# Mutating a minibinder against a DUF4398 domain-containing protein

The target is a DUF4398 domain-containing protein.

Target sequence: MKQKRILLAILILMMASCQSKKAANLKTVFEQKDRAVFNVMVGKNGPSDRKLACLTMGDYKCALREIDAEERAFDKIIGEINALRTGDIKHGNELKTAAANYYTAVKELEISERFTIAQQLISQNKANTEAVRDAATHKQLQLSKDKMEMHKIISKKEQLYADAKKKFDSVNHLD

Starting binder: MDDDSDRHAIRRMSLMMELERDIEFVQEMLERRMESDESDDDGGNPGDGSSDDEDIKEFRQLIEEFEEYLKELIKQSIKR

Here is the predicted structure of the unmutated complex.
Amino acid sequence: MKQKRILLAILILMMASCQSKKAANLKTVFEQKDRAVFNVMVGKNGPSDRKLACLTMGDYKCALREIDAEERAFDKIIGEINALRTGDIKHGNELKTAAANYYTAVKELEISERFTIAQQLISQNKANTEAVRDAATHKQLQLSKDKMEMHKIISKKEQLYADAKKKFDSVNHLD
Amino acid sequence: MDDDSDRHAIRRMSLMMELERDIEFVQEMLERRMESDESDDDGGNPGDGSSDDEDIKEFRQLIEEFEEYLKELIKQSIKR
């Protein structure tokens, strides 16, 4: 009787240790995704860095190519997050959803530069009439308002992702 | 190792850099808009130009919104 209960308690402790290891491993995966996204946005010789260099030189075709590369990098990372199997980990699905939502919002801000570039090319082209160039400048104002809304969405999604991380750590005893 | 704190700071720095670039972009648009108005030498129509004044006000308001938002992000980073 006591030996069976002690053996059962040992098995439960072993199962809890394995479950905690699964949660710790998942946390490490999201830490790796966080770093991968940072490298896309800020990394030296990453697509965002190359995009900025192109824009500084006024080379908009170059900038558009680097926006395509940035989009592919985000899609790869978001796809990897969405492919994670998290249903057997406490709060794992919620963490995954919050991460994907946050990085998707960041991606949308980054690739929205395509529209800004398009209007900037119209506004700078002296072959266009003053009316066409002024309309492009007004469109750029609207696009900048849209960017402000994207920043607000990103901030909200960042907070939700941070909250999901804290909850994940708490329920899995990683804090 | 405190990787979680470092990653929070890294993400906030990245977003603040994007916001600073957006502020610079809107400031550039405002400057170009003001240069276009200065090339118009007909200043005898005080009631005409309310549309241009609205655009300039919107640019300035948007810059203020971006700057207030950047200040809030910095404030949140200090609290962490």

All structures and binding effects here are computed, and none come from measurements.

## Step 1: D55L

Once D55L is made, the binder is predicted to grip the target far more tightly than the starting design, our first reference. D55, in the binder's second helix, only grazes target H138 and L141, whereas leucine rests against both. This patch probably suits a hydrocarbon side chain better than a carboxylate, which is costly to shield from water.

Other contacts shift too: binder R33 gains a salt bridge to target D134 and binder F59 reaches target T137, while binder R11 loses its bridge to target D34. D55L becomes the reference.

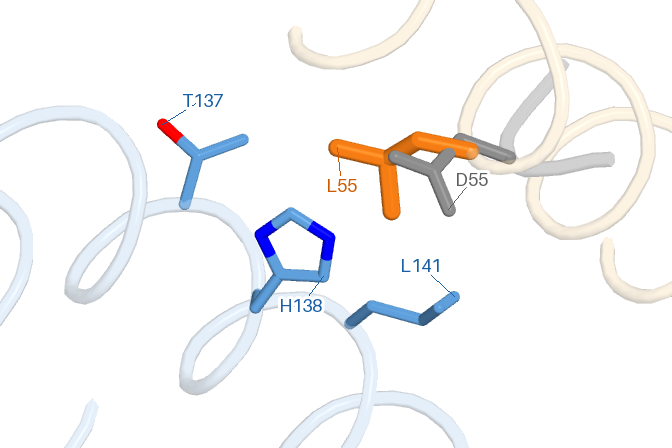
D55L with target T137, H138 and L141, showing the old side chain in gray, the new one in orange and target residues in blue. Dashes in these pictures mark polar contacts in a single prediction; the text follows the consensus of the predictions, so the two can differ.

## Step 2: F66L

One would expect the F66L variant to bind much more weakly than the reference. Both side chains lie against target M148 from the second helix, so the contacts alone don't explain the drop. A broad aromatic ring may cover the methionine in a way the smaller, branched leucine cannot. F66 stays.

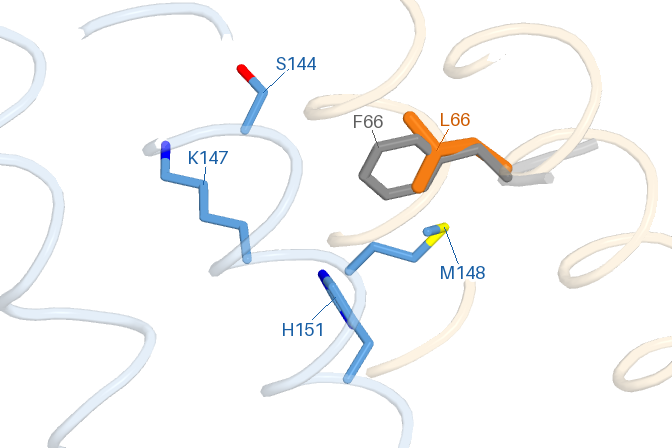
F66L with target S144, K147, M148 and H151.

## Step 3: F66N

Under F66N, the modelled interaction is strongly disfavoured relative to the reference. Asparagine still touches target M148, but binder F59 loses contact with target T137. A small polar amide is presumably a poor partner for methionine, and like leucine it lacks the ring. The mutation is dropped.

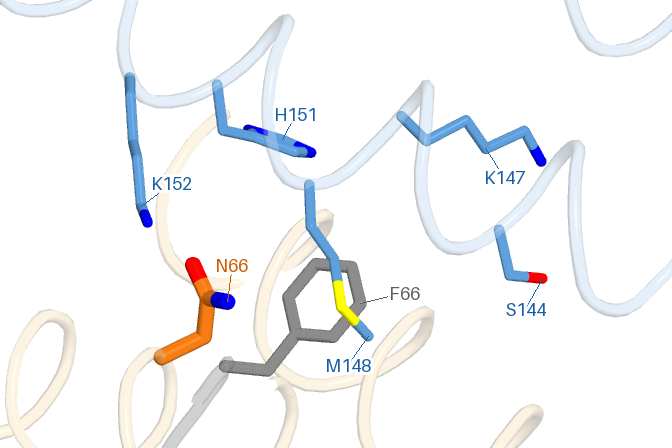
F66N with target S144, K147, M148, H151 and K152.

## Step 4: I10M

After I10M, the binder is expected to hold on about as tightly as the reference does. I10, in the first helix, just brushes target F38, and methionine makes fuller contact with that ring. The gain may be offset by the cost of ordering a more flexible side chain. I10 is retained.

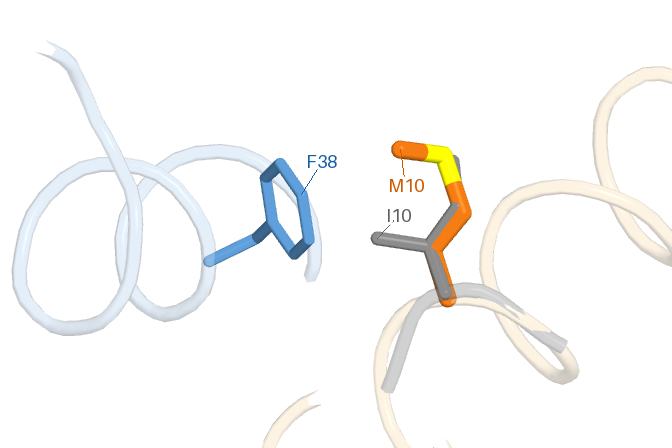
I10M with target F38.

## Step 5: F59Y

All told, the F59Y variant is predicted to bind far more weakly than the reference. F59, in the second helix, sits against target T137 and L141, and tyrosine keeps only L141. Binder R11 regains its salt bridge to target D34, without rescuing the result. The likely problem is the added hydroxyl, which needs both room and a hydrogen-bond partner. F59 stays.

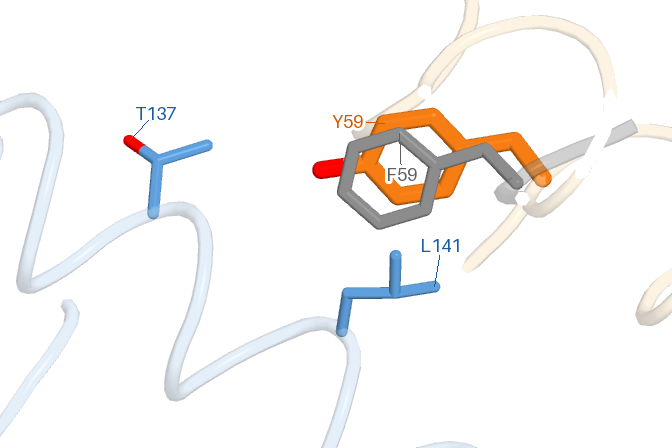
F59Y with target T137 and L141.

## Step 6: L15K

With L15K in place, the computed grip is looser than the reference's. Leucine in the first helix nestles against target M41 and I154. Lysine gives up both for a salt bridge to target E158. That suggests nonpolar packing is worth more here than an ion pair competing with water. L15 is kept.

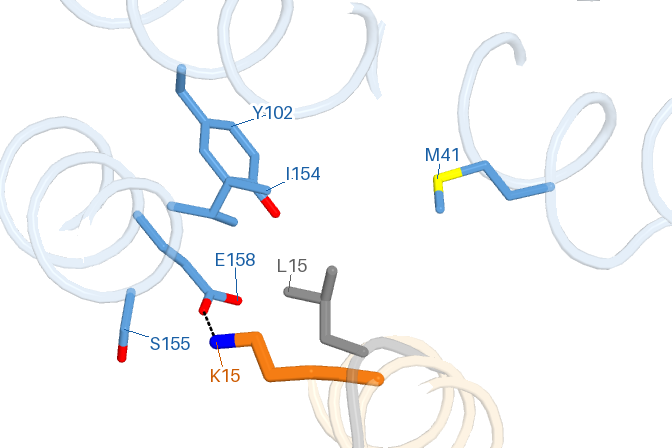
L15K with target M41, Y102, I154, S155 and E158.

## Step 7: R7L

The R7L variant would be expected to bind just as tightly as the reference. R7, early in the first helix, sits near the like charge of target R35. Leucine removes that pairing and leans on target D34 and R35, while binder R11 bridges to D34. The contacts look tidier, but bring no net benefit, so R7 remains.

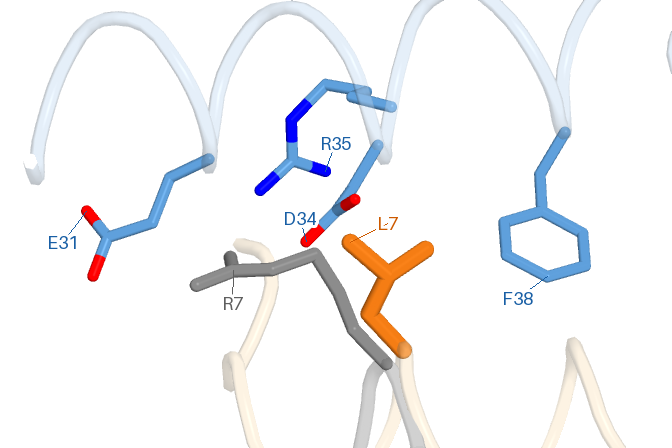
R7L with target E31, D34, R35 and F38.

## Step 8: S14K

Under S14K, the predicted interaction is favoured over the reference. The short serine in the first helix scarcely reaches target M41 and V42. Lysine lies along V42 and hydrogen bonds to target S48 and the backbone of M41. Binder R7 and R11 also gain salt bridges to target D34.

Lysine plausibly fits because its hydrocarbon stem covers the valine while its amino group reaches oxygen acceptors. Unlike at binder position 15, it sacrifices no substantial packing. S14K joins D55L in the new reference.

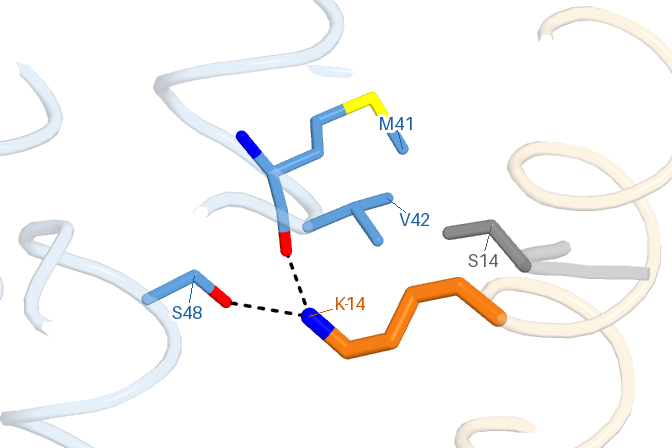
S14K with target M41, V42 and S48.

## Step 9: S36K

After S36K, the modelled binder holds on about as well as the reference. S36, far along the first helix, has no lasting contact with the target, while lysine forms a salt bridge to target E130. An ion pair at the rim probably earns little, since water already solvates both charges. It is not carried forward.

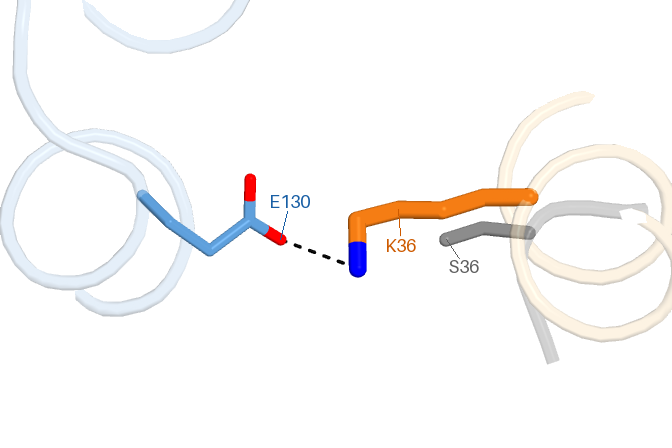
S36K with target E130.

## Step 10: H8R and Y69F

Taken together, H8R and Y69F give stronger predicted binding than the reference. In the first helix, H8 makes only glancing contact with target E158 and K165, whereas arginine lies against E158 and forms a salt bridge with it.

In the second helix, F69 keeps tyrosine's contacts with target M148, H151 and K152, but loses the hydrogen bonds to target S155 and the H151 backbone. Binder L55 also slips away from target T137.

The new salt bridge may help, and the hydroxyl's bonds may have done little more than repay the cost of leaving water. Neither mutation is tested alone, so the credit cannot be divided. Both enter the reference.

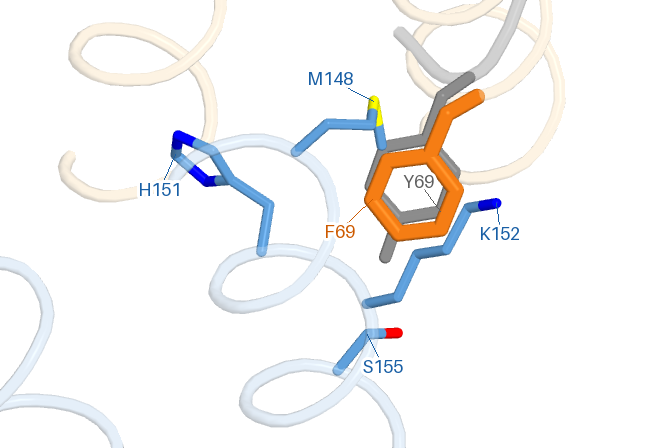
Y69F with target M148, H151, K152 and S155.

## Step 11: L19A

Once alanine replaces L19, the binder is predicted to grip more loosely than the reference. This first-helix position still touches target H151, but with much less side chain. Several other contacts go, including binder F25 with target T116 and binder F69 with target M148, although binder F66 gains target H151. Leucine's bulk seems to support the surrounding packing, and L19 stays.

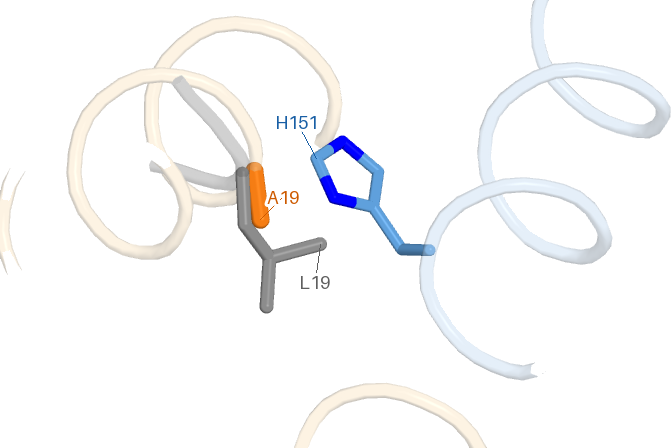
L19A with target H151.

## Step 12: D4Q

One would expect D4Q to leave binding about where the reference has it. D4, near the start of the first helix, forms a salt bridge with target K165 but also sits near the negative target D34. Glutamine sheds both interactions and touches target E31, to which binder R7 now bridges. The gains and losses appear to cancel, so D4 is kept.

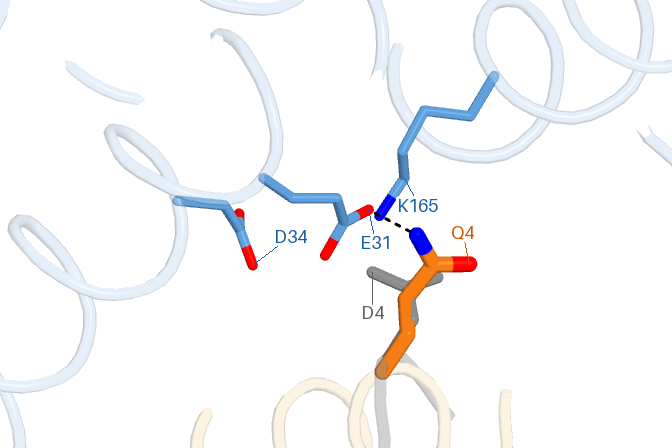
D4Q with target E31, D34 and K165.

## Step 13: S36K on the updated reference

Under S36K, now alongside H8R and Y69F, the computed interaction is essentially unaffected. Lysine again reaches target E130 where serine has no stable partner. As in step 9, this peripheral salt bridge seems to add little, and the reference is unchanged.

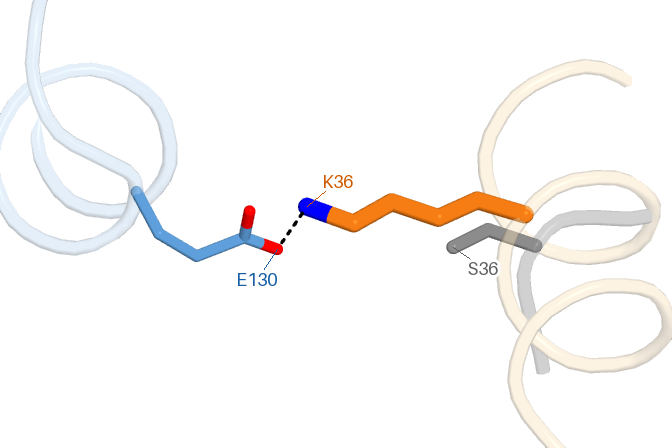
S36K with target E130.

## Step 14: D22Q

After D22Q, the binder is predicted to hold on more loosely than the reference. D22, midway along the first helix, makes a salt bridge to target K147 and a hydrogen bond to target H151, despite the nearby negative charge of target E113.

Glutamine trades these for contact and a hydrogen bond with target S144. Binder R12 and F25 also lose their packing against target E158 and T116, respectively. The short carboxylate's two partners apparently outweigh its awkward neighbour. D22 stays.

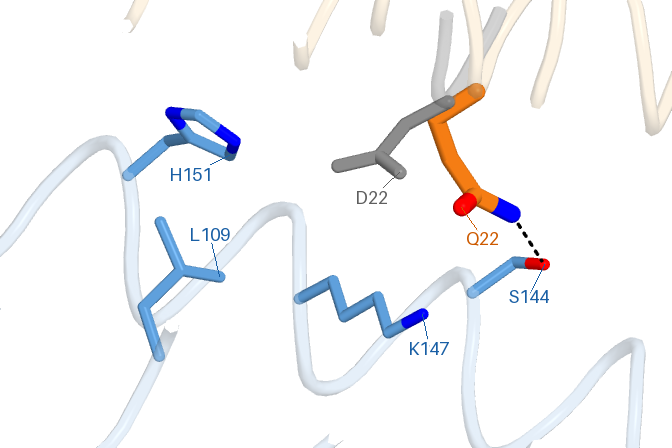
D22Q with target L109, S144, K147 and H151.

## Step 15: F66Y

All told, the F66Y variant is expected to bind no differently from the reference. Tyrosine preserves the contact with target M148 and adds hydrogen bonds to the backbone of target S144 and M148. Set beside leucine and asparagine, this suggests the aromatic ring is what matters, with the hydroxyl roughly paying its own way. F66 is retained.

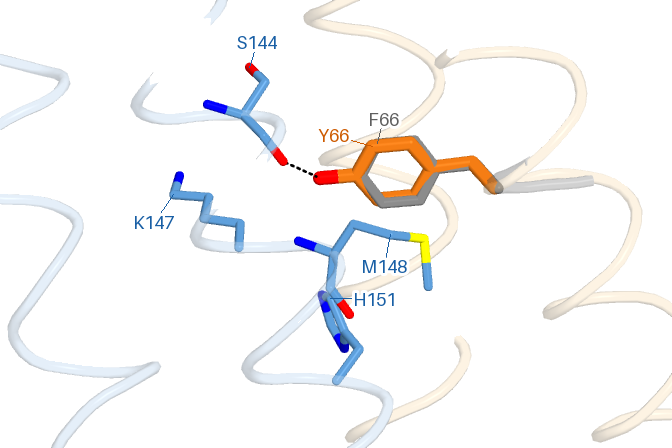
F66Y with target S144, K147, M148 and H151.

## Step 16: L55I

With L55I, the predicted grip is about as tight as the reference's. Isoleucine meets target H138 and L141 just as leucine does. Given the result with aspartate, nonpolar bulk seems to matter more here than where the side chain branches. L55 is kept.

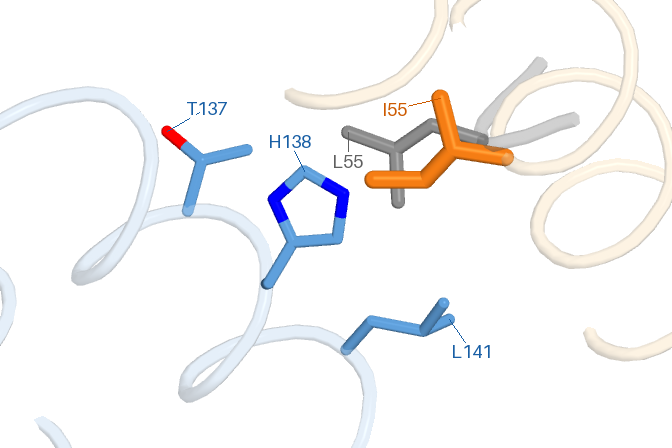
L55I with target T137, H138 and L141.

## The best design and what the target wants

The best design carries H8R, S14K, D55L and Y69F. It is predicted to bind far more strongly than the starting design, with a confidently modelled interface.

Final binder: MDDDSDRRAIRRMKLMMELERDIEFVQEMLERRMESDESDDDGGNPGDGSSDDELIKEFRQLIEEFEEFLKELIKQSIKR

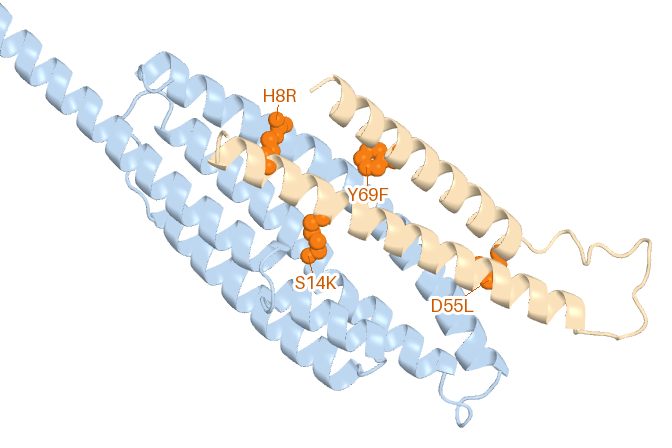
The whole final complex, with the target in pale blue, the binder in pale orange and side chains that differ from the start as orange spheres.

On the binder's second helix, the predictions favor nonpolar coverage of the target stretch from H138 to K152. That means leucine or isoleucine at binder position 55, against target H138 and L141, and phenylalanine at 59, also against L141. Position 66 needs an aromatic ring, phenylalanine or tyrosine, over target M148.

On the first helix, they favor binder L15 against target M41 and I154, and binder L19 against target H151. Polar side chains do well with specific partners: binder K14 with target S48 and the M41 backbone, and binder D22 with target K147 and H151. Binder R8, which pairs with target E158, and binder F69 are supported only in combination.

The predictions argue against aspartate at binder position 55, tyrosine at 59, leucine or asparagine at 66, lysine at 15, alanine at 19 and glutamine at 22. The substitutions tried at 4, 7, 10 and 36 make little difference, so an extra contact alone is no reason to expect tighter binding.